# A minibinder against aminodeoxychorismate lyase

The target is aminodeoxychorismate lyase, an enzyme of folate biosynthesis.

Target sequence: MTQGTQHSADDPRNADIRIWINGALKPRNEAVVSVFDSGFVLGDGVWEGFRVVDGHPAFLDAHLDRLFEGAKAIMLDIGLDRAGLTEAIYATLAANGMDDHAIRGDGVHVRLMVTRGVKRTPYQDPRVTIGPATIVIIPEYKAASTETASRGISLFTVHVRRGYPDVQDPKLNSHSKLNCITACIQAYTAGADEALMLDPHGFVATCNSTHFFIVRKGEVWTSTGEYCLGGITRGNVIAMCREAGIPIFEKSFSLTDVYGADEAFVTGTFAGVVPVHTVDGRRIRDGRGPLVERLQSLYRGLIARDAEARARLRVSASQ

Starting minibinder, 64 residues: MEYMRLRRTPQTLERLKRAAREVDDPALIAEHIMAVPDDQLQEVLDVMPPEKRERVRAALEAGE

Predicted starting complex, target first:
Amino acid sequence: MTQGTQHSADDPRNADIRIWINGALKPRNEAVVSVFDSGFVLGDGVWEGFRVVDGHPAFLDAHLDRLFEGAKAIMLDIGLDRAGLTEAIYATLAANGMDDHAIRGDGVHVRLMVTRGVKRTPYQDPRVTIGPATIVIIPEYKAASTETASRGISLFTVHVRRGYPDVQDPKLNSHSKLNCITACIQAYTAGADEALMLDPHGFVATCNSTHFFIVRKGEVWTSTGEYCLGGITRGNVIAMCREAGIPIFEKSFSLTDVYGADEAFVTGTFAGVVPVHTVDGRRIRDGRGPLVERLQSLYRGLIARDAEARARLRVSASQ
Amino acid sequence: MEYMRLRRTPQTLERLKRAAREVDDPALIAEHIMAVPDDQLQEVLDVMPPEKRERVRAALEAGE
Repeated sequence: MTQGTQHSADDPRNADIRIWINGALKPRNEAVVSVFDSGFVLGDGVWEGFRVVDGHPAFLDAHLDRLFEGAKAIMLDIGLDRAGLTEAIYATLAANGMDDHAIRGDGVHVRLMVTRGVKRTPYQDPRVTIGPATIVIIPEYKAASTETASRGISLFTVHVRRGYPDVQDPKLNSHSKLNCITACIQAYTAGADEALMLDPHGFVATCNSTHFFIVRKGEVWTSTGEYCLGGITRGNVIAMCREAGIPIFEKSFSLTDVYGADEAFVTGTFAGVVPVHTVDGRRIRDGRGPLVERLQSLYRGLIARDAEARARLRVSASQ
Repeated sequence: MEYMRLRRTPQTLERLKRAAREVDDPALIAEHIMAVPDDQLQEVLDVMPPEKRERVRAALEAGE
């Protein structure tokens, strides 16, 4: 199980997890949604995925900002405000024993999904939905591979591209993921771990499940983000570079710039910072280079501080 | 079944009231409102005719 940033070892504890669906904590084998749910019928919803660190959701405010912004963009009322969603997340963690510091060595990941809800009939018009939005919270024991974080992954540049924002805006973290899935299929068919995707103009945009960066002569480059999801980890890496005095540029660049890079890496909320050793058969660097290693260390510190700050907020709210 | 009763937004409360008026199945209505706080639950119950309200209350009690 060494392919891609999303792969993890099976954890037998996940057979017994409780899943939150609209206020109910259900056993995994009873956690179902209607076939008339707009998310299943049409991909009509928004979602977030994040790590849990020391019992606290990492970068929760940024994730909720993106979730609510995306819901608004498609005129979807989630049905809970930020405080209510936060309580639902914590209740789900508590029900699974995932808020206990004593189990700190285990990775926990949460998938938060919101659909428009049940449709009266399969039809795209949002006005045929009945009742509330469907909110699902899936917590899992799931840890990113330390071997992958050290060794890195391979990328293949696929022919399917990111689209223009007025076709289907890549900034919308929707359930409609066929663009990314098609890219994933093309990459693994070519024998690579993940896909590198171009924008409509032929410049580097992002990856199918992560965001892409290169290092050239001490400078970090990434795409402008015009054709990308507004990645939480992408934003954290850009901010970390600026705070550390590492030159970083959001700019257009081509595959020639990629093949000539000194280092390359991807970022994701599950994976963190992961080196890229090969792109389109051209070796970039075996394992992590010095800048990637530095960014991994800075990111580890950042996520730990975020969890500590969240813990303090949680204690204050309960007093 | 274990339920966490969380306050719904005003917009969702209005959608629940509309569903309560338009959906004939008391069990489906009960499913939508079972995890709603008591004051918002009563607002939804109040938009239904007495006979339908009683059927929905019975469905809520059956789910306890």

The site on the target includes strand residues Trp20 and Ala24 with Gly23 between them, a loop carrying Asp77, Gly79 and Leu80, and a helix face from Gly84 to Ala91. Further loops contribute Val118, Arg120 and Thr129 to Pro132. Every structure and every change in binding described here is computed, not measured.

## 1. How does the E2H/T9M variant bind compared with the running best?

It is predicted to bind far more weakly than the starting design, with no reliable placement on the target. Binder Glu2 only grazes the target. Binder Thr9, in the loop before the first helix, hydrogen-bonds to target Asp77, pairs backbones with Gly79 and rests on Leu80. Methionine lacks threonine's hydroxyl, a plausible cost, though neither change is tested alone.

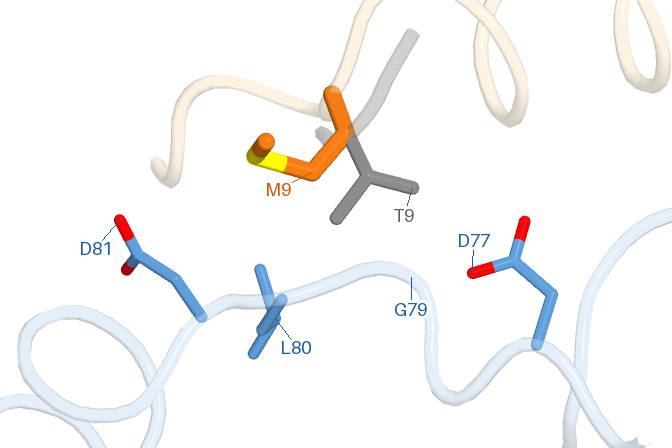
T9M beside target Asp77, Gly79 and Leu80, with the old side chain gray, the new one orange and target residues blue. Only one of the repeated predictions is pictured each time, with dashes for its possible hydrogen bonds; the description keeps to bonds found in a majority of the models.

## 2. If T9R and T12K were made, would binding suffer?

Yes, predicted binding suffers badly, and the model cannot settle on a complex. Binder Thr12, in the first helix, hydrogen-bonds to target Asp77 through both side chain and backbone, alongside binder Thr9. Positive charges might seem to suit an aspartate, but these long side chains probably cannot reproduce the threonines' close-range geometry.

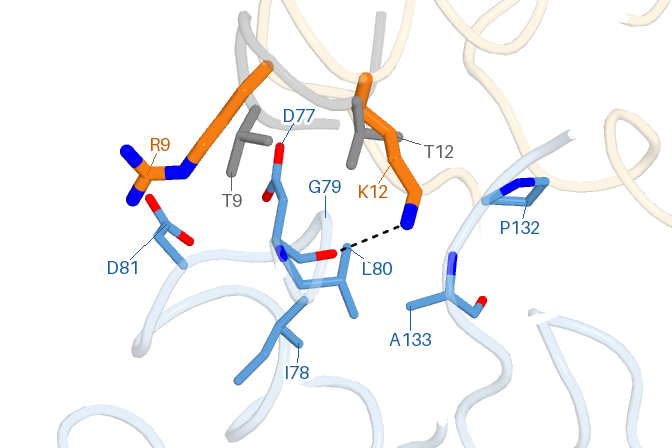
T9R and T12K near target Asp77, Gly79, Leu80 and Pro132.

## 3. Does the M4L/R8Y variant lose affinity?

Yes, the predicted loss is large, and no dependable binding mode emerges. In the binder's opening loop, Met4 lies against target Glu87 and Ala91 and bonds backbone to backbone with Gly23, while Arg8 leans on target Leu80. A branched leucine or a rigid tyrosine ring may fit poorly, but their effects cannot be separated.

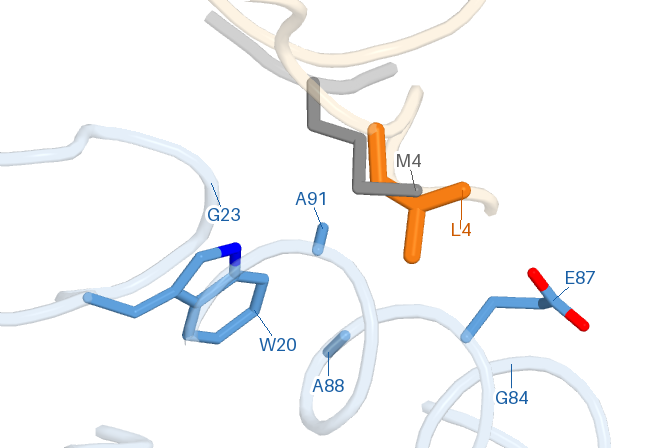
M4L among target Trp20, Gly23, Glu87 and Ala91.

## 4. What do M1W and T12Y do to binding?

They severely impair it in the prediction, leaving the binder's position uncertain. Binder Met1 originally covers target Ala24 and Lys26, and binder Thr12 sits close against target Asp77 and Gly79. Tyrosine keeps a hydroxyl but holds it much farther out, which probably spoils the bond to Asp77. The bulky tryptophan could also contribute.

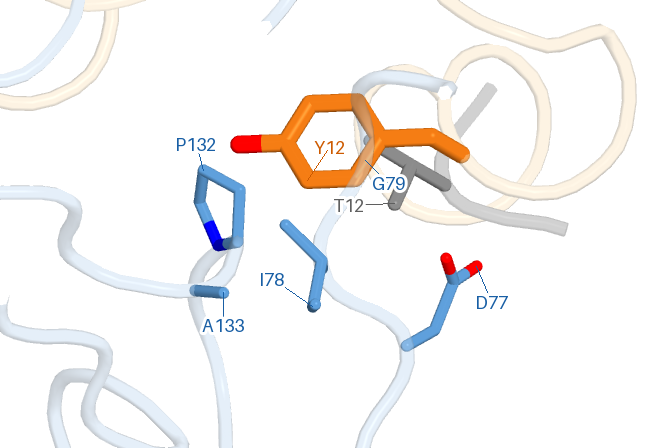
T12Y near target Asp77, Gly79 and Pro132.

## 5. How does the R5K/R8K variant compare with the running best?

It is predicted to bind more tightly and becomes the running best. Both changes keep a positive charge in the binder's opening loop. Position 5 has no lasting target contact either way, and Lys8 only brushes target Gly79 and Leu80.

Elsewhere, binder Met4 and Leu6 gain contact with target Trp20, and binder Leu16 with target Gly131, while binder Met1 leaves target Lys26. The benefit may therefore be indirect, with the loop settling better against the tryptophan.

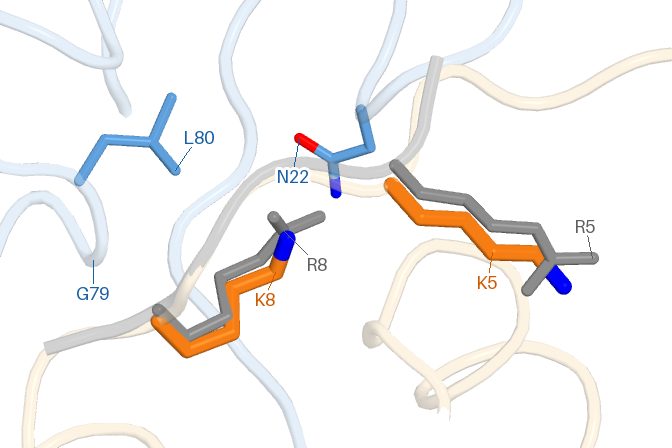
R5K and R8K with target Asn22, Gly79 and Leu80.

## 6. Would M1I and T9A hurt binding?

Yes, modelled binding falls sharply, with no trustworthy arrangement of the two proteins. Binder Met1 touches only target Ala24 in the running best. Alanine at binder position 9 is too small to crowd anything, but cannot offer target Asp77 a side-chain hydrogen bond. That loss is a reasonable suspect, although M1I is not excluded.

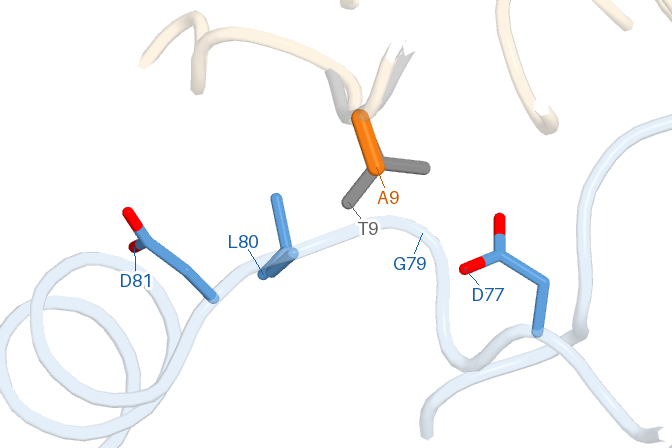
T9A, with the variant laid onto the earlier design's pose, beside target Asp77, Gly79 and Leu80.

## 7. Does the H32A variant lose affinity?

Yes, it is predicted to lose affinity. Binder His32, in the second helix, lies against target Val118, Gly131 and Pro132. Alanine merely skims target Ile130 to Pro132, and binder Met4 also loses target Glu87. Since this change stands alone, it suggests that this largely nonpolar patch needs more than a methyl group to cover it.

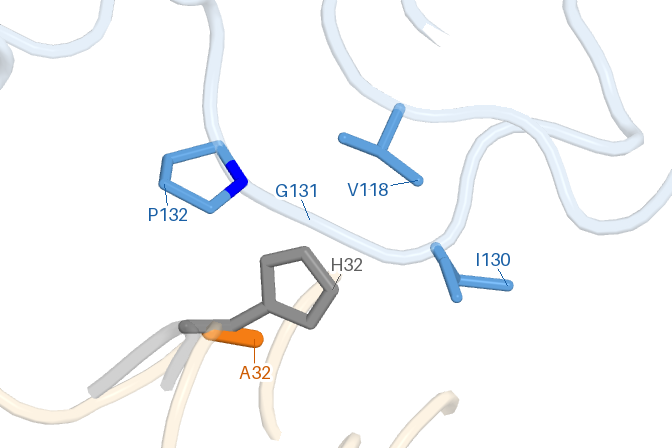
H32A facing target Val118, Ile130, Gly131 and Pro132.

## 8. What do K8E and L28K mean for binding?

They mean a steep predicted decline, and the binder finds no convincing placement. Binder Lys8 has only slight contact with target Gly79 and Leu80, but glutamate brings negative charge to a loop that faces target Asp77 and Asp81. Binder Leu28, in the second helix, meets target Ile130, a poor partner for a charged lysine. Either change could be responsible.

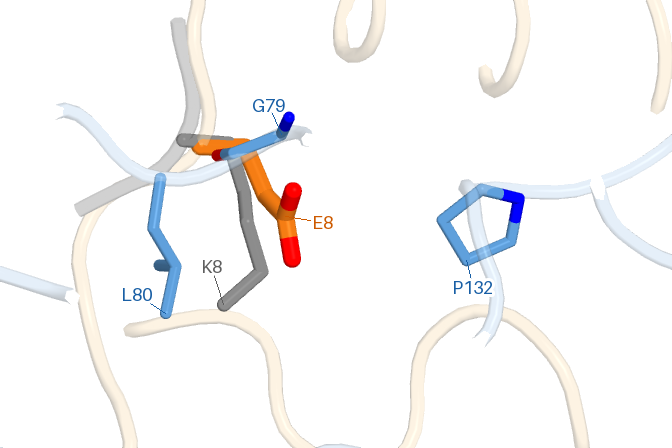
K8E near target Gly79, Leu80 and Pro132.

## 9. How does the L6V variant bind relative to the running best?

It is predicted to bind far more weakly, and the modelled complex becomes unreliable. Binder Leu6 reaches from the opening loop into a hydrophobic hollow formed by target Trp20, Leu80 and Ala88. Valine is also nonpolar, but it is shorter and branches next to the backbone, so it probably leaves the hollow underfilled. No other change shares the blame.

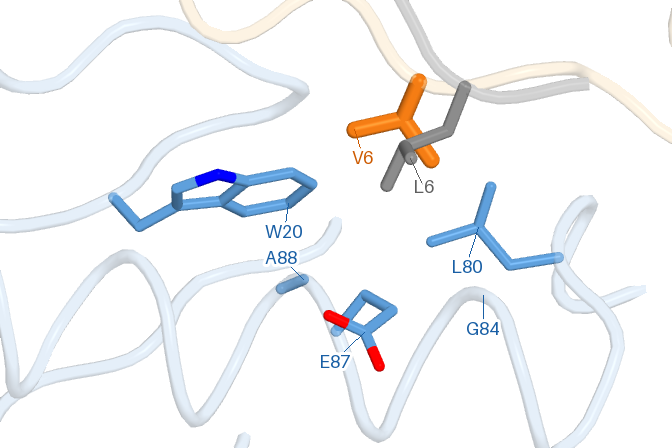
L6V amid target Trp20, Leu80, Gly84 and Ala88.

## 10. If H32F were made, would binding suffer?

No, predicted binding improves, and this variant becomes the running best. Binder Phe32 keeps histidine's contacts with target Val118, Gly131 and Pro132 and adds Ile130, which binder Leu28 stops touching. A larger, nonpolar ring appears to suit this patch better, consistent with the decline seen for alanine.

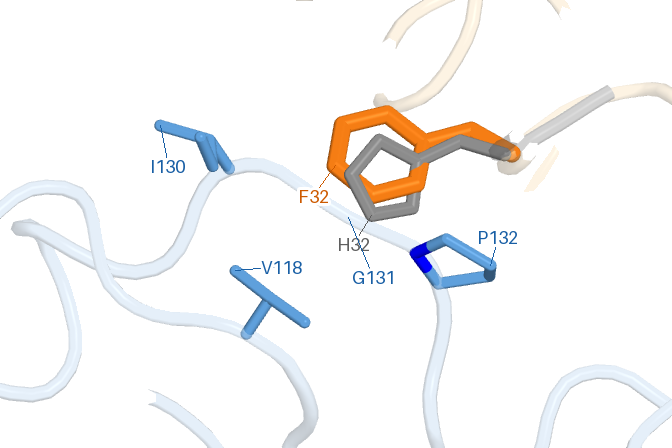
H32F against target Val118, Ile130, Gly131 and Pro132.

## 11. Does the E2R/A19S variant lose affinity?

No, it gains predicted affinity and is carried forward as the running best. Binder Ala19, in the first helix, hardly reaches target Ile130, whereas serine hydrogen-bonds to that residue's backbone. Binder Arg2, like the glutamate before it, only brushes target Gly23 and Ala24. The new bond is the more visible explanation, but the charge reversal may also help.

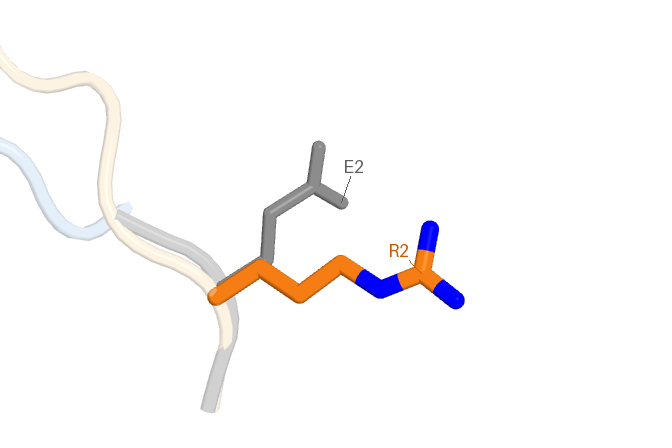
E2R, with no target residue close enough to be drawn.

## 12. What is the effect of Y3T and T9N on binding?

They impair predicted binding heavily. Binder Tyr3, in the opening loop, covers target Gly23 and Ala24, while threonine reaches only Gly23. Binder Asn9 keeps the contacts Thr9 makes with target Asp77, Gly79 and Leu80, and adds a hydrogen bond to the Leu80 backbone. Losing the aromatic ring may matter, but the contacts do not readily explain so large a drop.

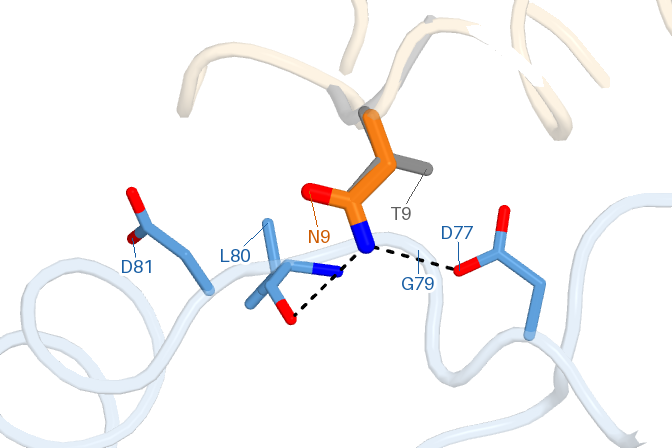
T9N beside target Asp77, Gly79 and Leu80.

## 13. How does the M4I/R57E variant measure up to the running best?

It is predicted to bind about as well, and the running best stays unchanged. Binder Ile4 keeps the contact with target Trp20 and the backbone bond to Gly23, but gives up Glu87 and Ala91. Binder position 57, in the fourth helix, stays clear of the target. Unless the changes offset each other, methionine's reach to the target helix seems dispensable.

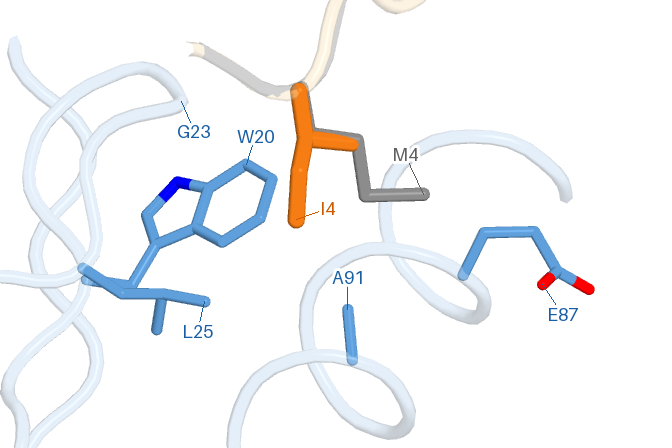
M4I among target Trp20, Gly23, Glu87 and Ala91.

## 14. Would binding suffer with L6Y and Q11L?

Yes, computed binding suffers greatly. Binder Tyr6 still meets target Trp20, Leu80 and Ala88, but trades Gly84 for Gly23 and Glu87, and binder Met4 loses target Trp20. The ring may be too large for the hollow. In the binder's first helix, Leu11 touches target Asp77 as glutamine does, but puts a nonpolar group beside a charge, which could also be costly.

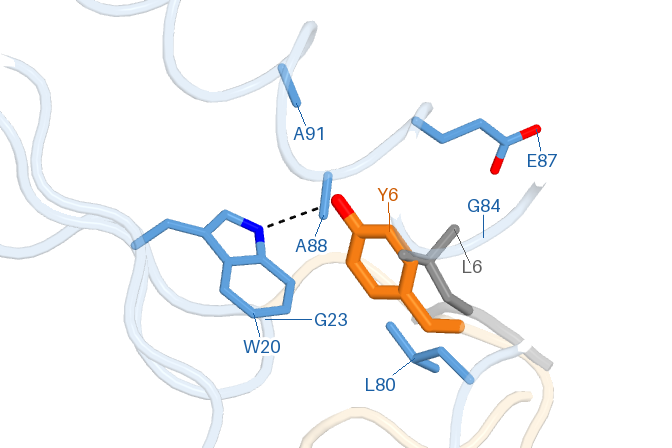
L6Y amid target Trp20, Gly23, Leu80, Glu87 and Ala88.

## 15. Does the L16S/F32Y variant lose affinity?

Yes, it is expected to lose a great deal. Binder Leu16, in the first helix, rests on target Pro132, while serine makes no lasting contact. Binder Tyr32 keeps target Ile130 to Pro132 but loses Val118. Elsewhere, binder Met1 gains target Ala24, while binder Met4 and Arg15 lose target Glu87 and Thr129, respectively. Both changes add polarity at a nonpolar patch, which probably explains the decline.

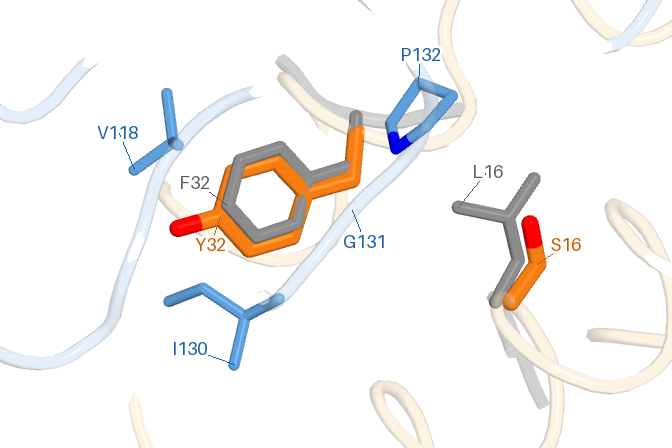
L16S and F32Y near target Val118, Ile130, Gly131 and Pro132.

## Which design comes out best?

The design from variant 11 does, carrying E2R, R5K, R8K, A19S and H32F. It is predicted to bind far better than the start, with a confidently modelled interface.

Final sequence: MRYMKLRKTPQTLERLKRSAREVDDPALIAEFIMAVPDDQLQEVLDVMPPEKRERVRAALEAGE

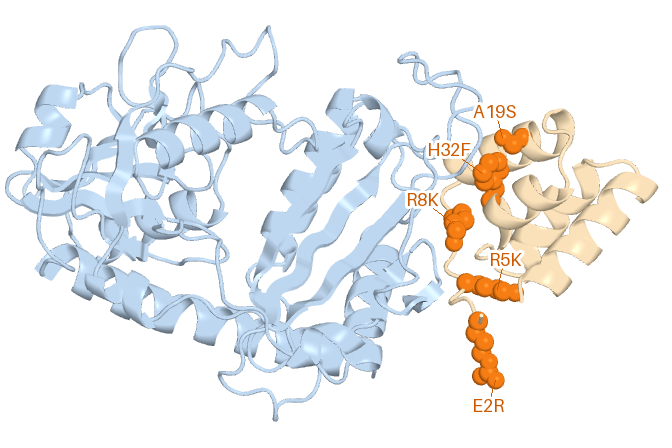
The final complex, with the target pale blue, the binder pale orange and side chains that differ from the start as orange spheres.

## What does this target want from a binder?

The predictions favor leucine at binder position 6, in the hollow by target Trp20, Leu80 and Ala88, and phenylalanine at 32, over target Val118 and Ile130 to Pro132. These positions have the clearest evidence, since they are changed singly.

From paired changes, the predictions also favor keeping binder Thr9 and Thr12 at target Asp77, Leu16 on target Pro132, and Tyr3 over target Gly23 and Ala24. Binder position 4 accepts methionine or isoleucine against target Trp20. Serine at 19, bonded to the target Ile130 backbone, and positive residues at 2, 5 and 8 accompany the gains. Binder Glu22 keeps a salt bridge with target Arg120, though its value is untested.

The predictions argue against shrinking binder position 6 or 32. Less certainly, they disfavor replacing either threonine, tyrosine at 6, tyrosine or glutamate at 8, and more polar side chains at 16, 28 or 32.